Engineer: The target is a BlaI/MecI/CopY family transcriptional regulator from the Bacteroidota/Chlorobiota group.

Target sequence: MELLTKREERIMDIFWAMKKGFVNDIIDQLPDPKPPYTTISSIVRILEEKGFVTHKAYGKIYEYTPAVSKLAYKKFALKSFITNYFDGSLENVVSFMVEEKELSEDELNDISKFIQDLKTRKK

Starting minibinder: SPITPEEARRIIDEGLANKGNPVLPTFAAAKARNELKKQDSPEAKRLFKEVSKAFAKSLLALIKQIIAQ

Analyst: All structures and binding outcomes here are computed predictions, and none comes from an experiment.

Engineer: Does changing the binder's Ile67 to Leu make the association less stable?

Analyst: No, predicted stability is about the same. In helix 3, either side chain rests against target Asp110 and Phe114. Leucine adds target Lys113, while binder Ile66 loses Phe114. The starting design remains the template, the best so far, on which the next mutant is built.

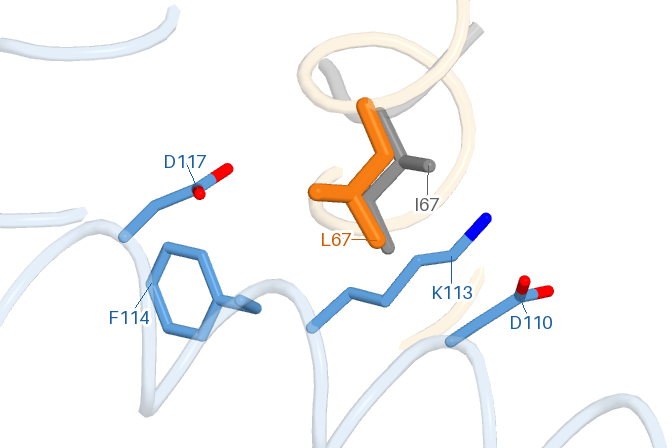
Ile67 to Leu, with the old side chain gray, the new one orange, and target Asp110, Lys113 and Phe114 blue. Here and below, any dashes link polar atoms that lie close in one sampled model; the text counts only contacts that most of the models share.

Engineer: Is Phe27 to Tyr with Leu59 to Ser harmful or helpful?

Analyst: Harmful, the predictions suggest. In helix 2, Tyr27 keeps target Leu3 and Tyr85 and adds hydrogen bonds to the backbone of Ala77 and Phe81. In helix 3, Ser59 meets target Phe81 but gives up leucine's packing on Phe86 and Met97. A small polar residue may suit that greasy patch poorly, though either change could be responsible.

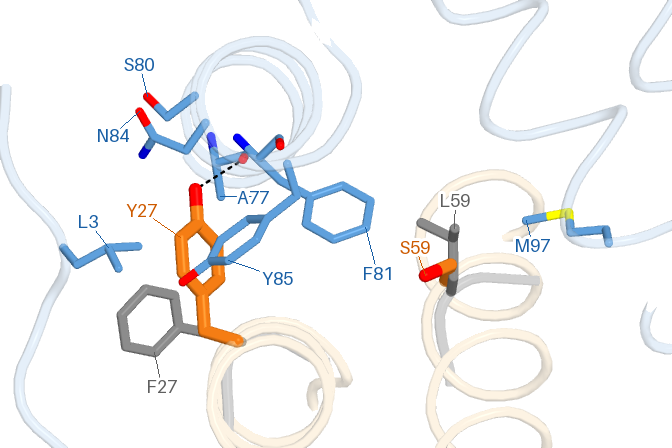
Phe27 to Tyr and Leu59 to Ser, with target Leu3, Ala77, Phe81, Tyr85 and Met97.

Engineer: Would Thr26 to Leu with Leu60 to Lys leave binding unaffected?

Analyst: No, predicted binding rises, and this mutant becomes the template. Leu26 in helix 2 meets target Phe81 as threonine does, but is more hydrophobic. Lys60 in helix 3 keeps target Met97 and Leu103, loses Ile111, forms salt bridges with Glu102 and Glu107, and hydrogen-bonds to the Glu102 backbone. The gain could come from either position.

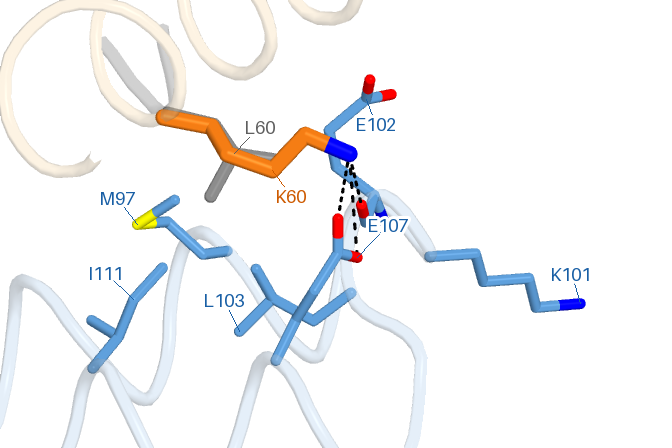
Leu60 to Lys, with target Met97, Glu102, Leu103 and Glu107.

Engineer: Does Phe55 to Met make the association less stable?

Analyst: No, the modelled association becomes more stable, so Met55 joins the template. Both side chains reach from helix 3 to target Phe81, Phe86 and Phe96, and binder Leu59 now loses Phe86. Flexible methionine may fit among those rings more comfortably, but the contacts alone don't explain the gain.

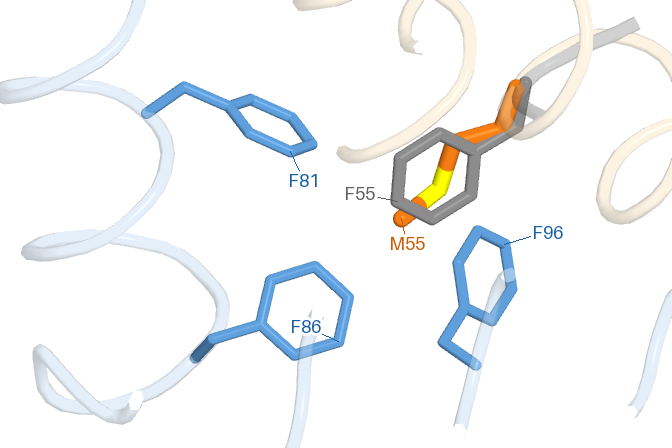
Phe55 to Met, among target Phe81, Phe86 and Phe96.

Engineer: Is Phe27 to Val with Gln65 to Tyr harmful or helpful?

Analyst: Very harmful, by prediction. Phe27 lies against target Leu3, Ser80, Phe81 and Tyr85, whereas valine only grazes the last two. In helix 3, Tyr65 leans on target Lys70 and Lys74 but lacks glutamine's hydrogen bond to Lys74. Losing the ring at 27 looks costly, although this pair cannot separate the effects.

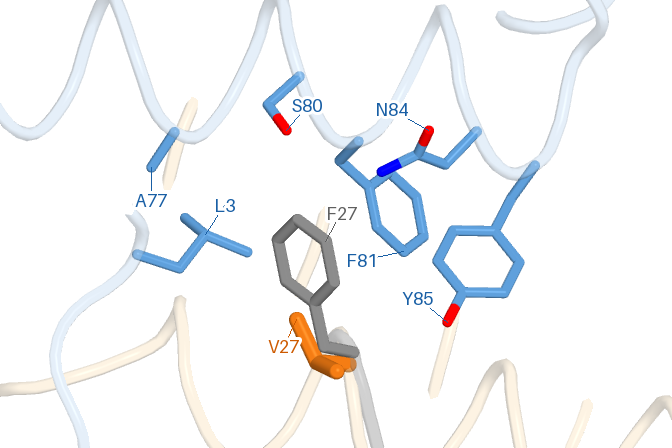
Phe27 to Val, with target Leu3, Ser80, Phe81 and Tyr85.

Engineer: Is it true that Leu59 to Tyr would leave binding unaffected?

Analyst: No, binding is expected to drop sharply. Leucine sits against target Phe81, Phe96 and Met97. Tyrosine loses Phe96 and reaches Leu78, Ile82 and Val93. Touching more residues need not mean fitting better: its bulk and polar hydroxyl probably sit badly in this hydrophobic site.

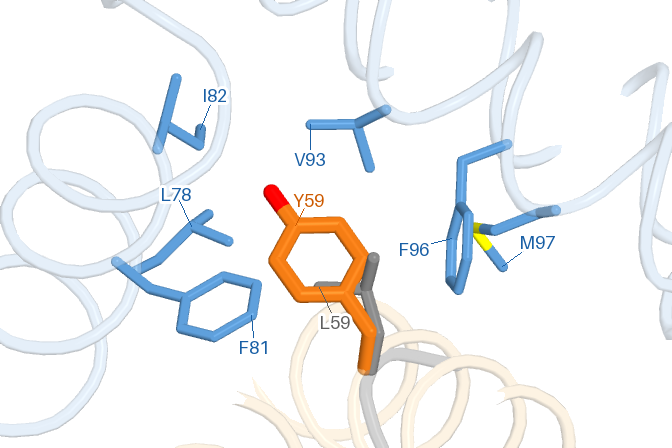
Leu59 to Tyr, among target Leu78, Phe81, Ile82, Val93, Phe96 and Met97.

Engineer: Does Ser52 to Gly with Lys60 to Asn destabilize the association?

Analyst: No, computed stability is about the same, and the template stays. Position 52 in helix 3 hardly reaches target Glu100 and Phe96 either way. Asn60 retains target Met97 and Glu102 but loses Leu103, the backbone hydrogen bond and the Glu107 salt bridge. Those lysine interactions may therefore be dispensable.

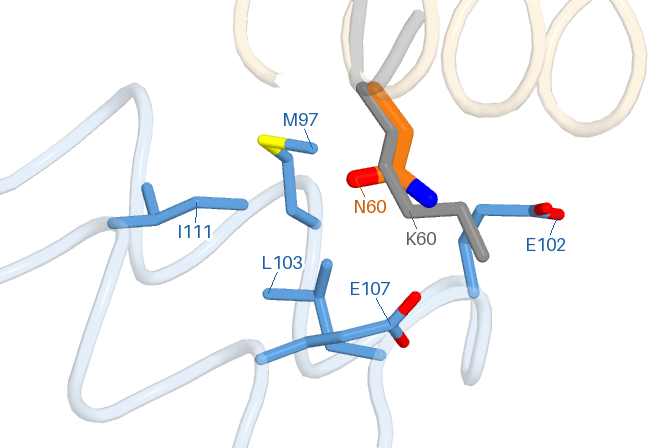
Lys60 to Asn, with target Met97, Glu102, Leu103 and Glu107.

Engineer: Does Ala30 to Gly with Ile67 to Met hurt or help?

Analyst: Neither, according to the predictions. In helix 2, glycine gives up most of alanine's contact with target Phe81 and Tyr85, while binder Asn34 picks up Tyr85. Met67 keeps target Phe114 and adds Asp110. The changes could each be minor, or they could cancel.

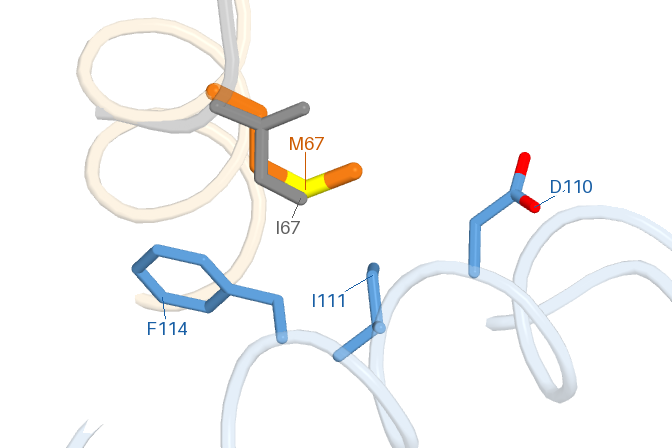
Ile67 to Met, beside target Asp110 and Phe114.

Engineer: Would Phe27 to Val with Lys49 to His leave binding unaffected?

Analyst: No, predicted binding falls steeply. Position 49 in helix 3 only brushes target Glu100 with either residue. Valine again loses target Leu3 and Ser80 and scarcely reaches Phe81 and Tyr85, making it the likelier cause.

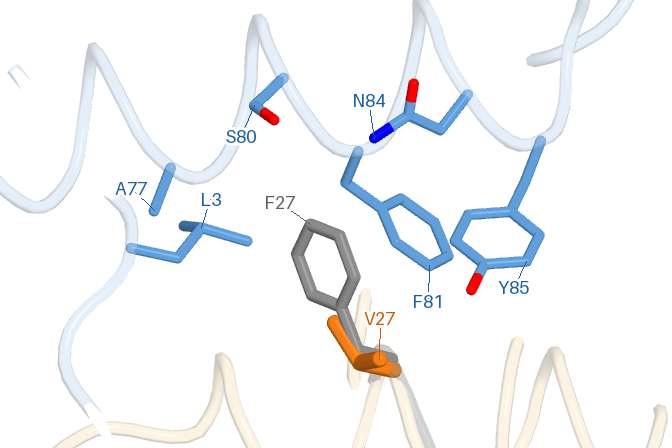
Phe27 to Val, facing target Leu3, Ser80, Phe81 and Tyr85.

Engineer: Does Lys53 to His make the complex less stable?

Analyst: No, modelled stability is about the same, so Lys53 stays. This helix 3 lysine makes only glancing contact with target Glu100 and Glu102. Histidine packs against Glu102 and hydrogen-bonds to it, but binder Lys60 loses its packing there, so one contact may simply replace another.

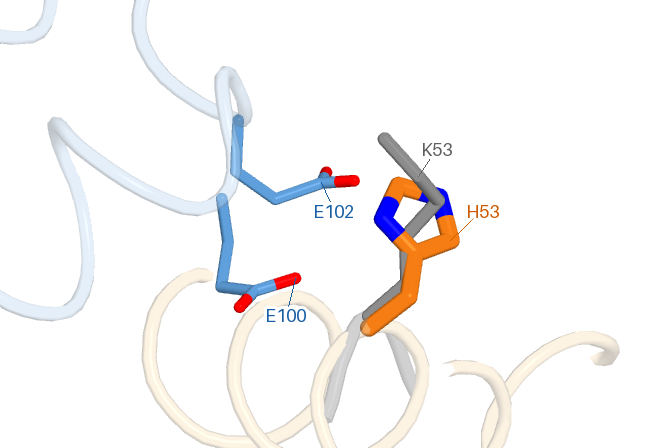
Lys53 to His, beside target Glu100 and Glu102.

Engineer: Is Ala30 to Gly alone harmful or helpful?

Analyst: Neither, by prediction. Removing the methyl group loosens contact with target Phe81 and Tyr85, and binder Leu59 also loses Phe81. Binder Asn34 again meets Tyr85, perhaps compensating. The template keeps alanine, though its methyl seems unnecessary.

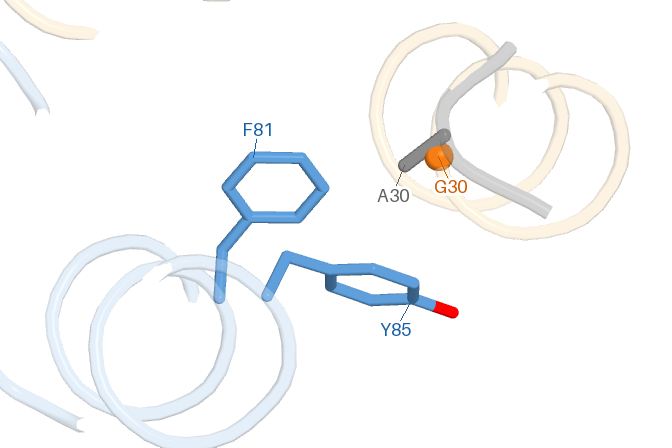
Ala30 to Gly, beside target Phe81 and Tyr85.

Engineer: Is it true that Phe27 to Val alone would leave binding unaffected?

Analyst: No, computed binding drops a long way. Valine has only faint contact with target Leu3 and Tyr85 and loses Ser80 and Phe81. Its short, branched side chain presumably cannot span the surface that the ring covers. This change is enough to account for both earlier losses involving Val27.

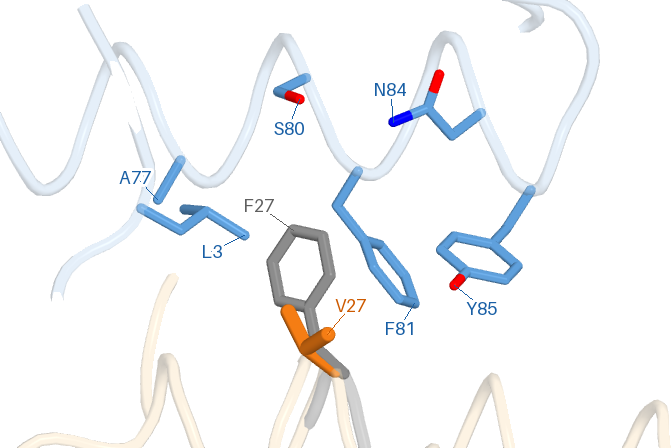
Phe27 to Val, near target Leu3, Ser80, Phe81 and Tyr85.

Engineer: Does Phe27 to Met with Arg33 to Lys make the association less stable?

Analyst: Yes, it is predicted to be far less stable. Methionine still reaches target Leu3, Phe81 and Tyr85, but not Ser80. In helix 2, Lys33 retains little of arginine's contact with target Phe96. Packing on target Glu9 and Lys74 also thins elsewhere. A flexible chain may be a poor substitute for a flat ring, but both changes could contribute.

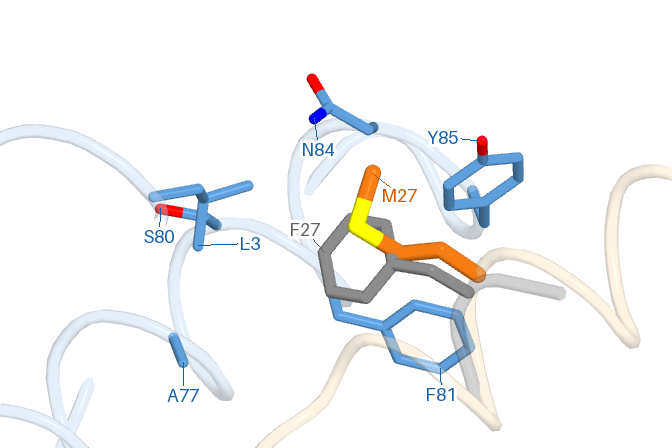
Phe27 to Met, with target Leu3, Ser80, Phe81 and Tyr85.

Engineer: Is Glu14 to Asp with Lys64 to Leu harmful or helpful?

Analyst: Apparently neither, as modelled, so the template stands. In helix 1, Asp14 loses a marginal contact with target Lys6. In helix 3, Leu64 exchanges a salt bridge with target Glu107 for packing against Glu107 and Ile111, plausibly an even trade.

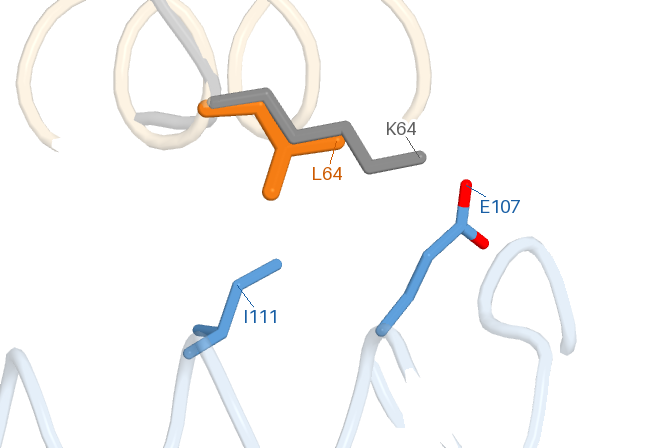
Lys64 to Leu, beside target Glu107 and Ile111.

Engineer: Would Leu26 to Asp leave binding unaffected?

Analyst: No, binding is expected to drop. Leucine rests on target Phe81, which aspartate hardly reaches. Nearby contacts shift too: binder Pro25 gains target Ala77 and Phe81, while binder Asn21, Val23 and Leu24 lose target Glu9, Ala77 and Lys6, respectively. A short, charged side chain is probably a poor partner for that aromatic surface.

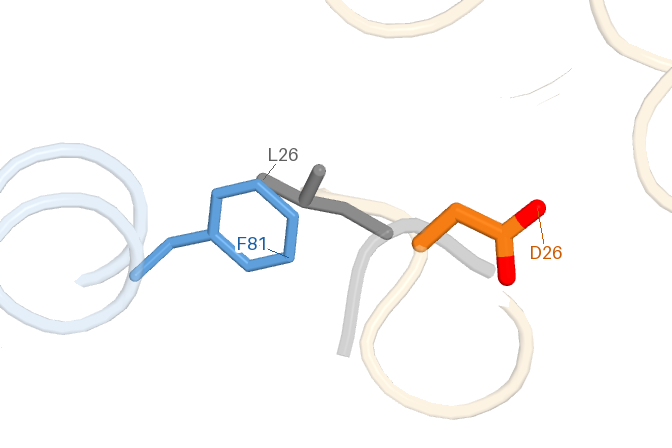
Leu26 to Asp, beside target Phe81.

Engineer: Does Phe27 to Leu destabilize the association?

Analyst: Yes, predicted stability falls, though less severely than with valine. Leucine holds target Leu3 and Phe81 but loses Ser80 and Tyr85. Being hydrophobic seems insufficient here, and the reach and flat shape of phenylalanine probably matter too.

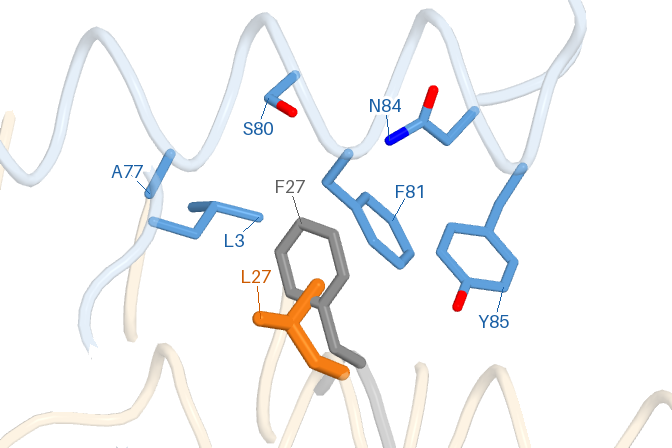
Phe27 to Leu, with target Leu3, Ser80, Phe81 and Tyr85.

Engineer: Does Ile67 to Met alone hurt or help?

Analyst: Neither, the predictions suggest. Methionine preserves the contact with target Phe114 and adds Asp110, while binder Gln65 loses its packing on target Lys74. Since Ala30 to Gly is also neutral alone, their combination seems to hide no cancelling effects.

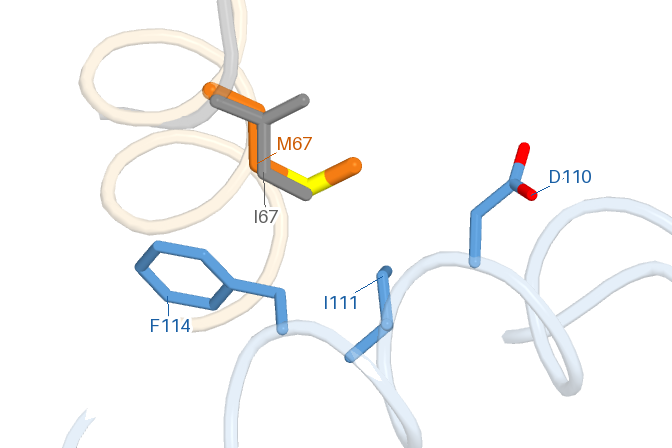
Ile67 to Met, near target Asp110, Ile111 and Phe114.

Engineer: Is it true that Ile67 to Arg would leave binding unaffected?

Analyst: Yes, predicted binding is essentially unaffected. Arginine keeps target Phe114, adds Ile111 and forms a salt bridge with Asp110. Meanwhile, binder Lys64 loses its bridge to target Glu107, and binder Lys60 its packing on Leu103 and Glu107, which may offset the gains.

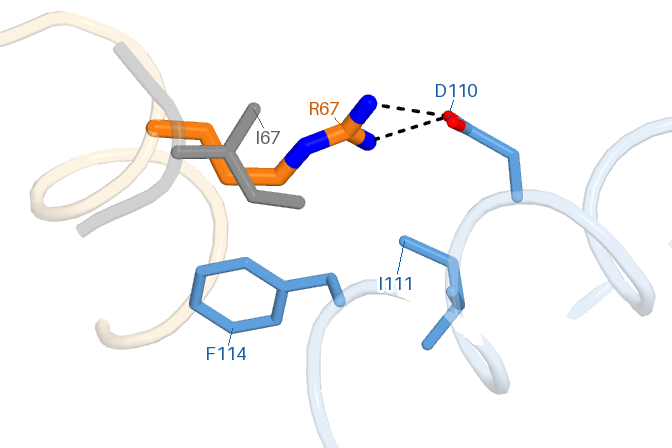
Ile67 to Arg, with target Asp110, Ile111 and Phe114.

Engineer: Which design ranks best overall?

Analyst: The template carrying Thr26 to Leu, Leu60 to Lys and Phe55 to Met. Its predicted binding is far better than the starting design's, and its interface is modelled with confidence.

Best sequence: SPITPEEARRIIDEGLANKGNPVLPLFAAAKARNELKKQDSPEAKRLFKEVSKAMAKSLKALIKQIIAQ

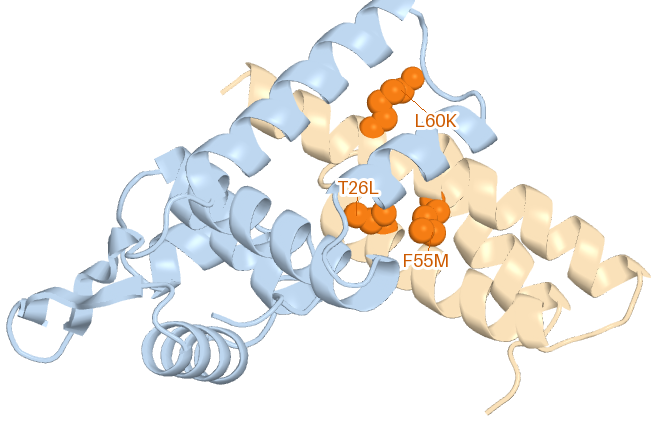
The whole final complex, with the target pale blue, the binder pale orange, and the changed side chains Leu26, Met55 and Lys60 as orange spheres.

Engineer: What does this target want from a binder?

Analyst: The predictions favor a closely fitted hydrophobic face on helices 2 and 3, centered on target Phe81. At binder position 27, they favor phenylalanine, spanning target Leu3, Ser80, Phe81 and Tyr85. They also favor leucine at 26, methionine at 55 among the target's phenylalanines, and leucine at 59 against target Phe96 and Met97. Binder Leu62, Ile63 and Ile66 extend this face over target Leu78, though no mutant tests them.

Binder positions 60, 64 and 67, near the target's acidic residues, appear more tolerant, and salt bridges there bring no clear predicted advantage of their own. The things to avoid are smaller aliphatic residues at 27, aspartate at 26 and tyrosine at 59. Tyrosine or methionine at 27 and serine at 59 are also suspect, although each appears only alongside another change.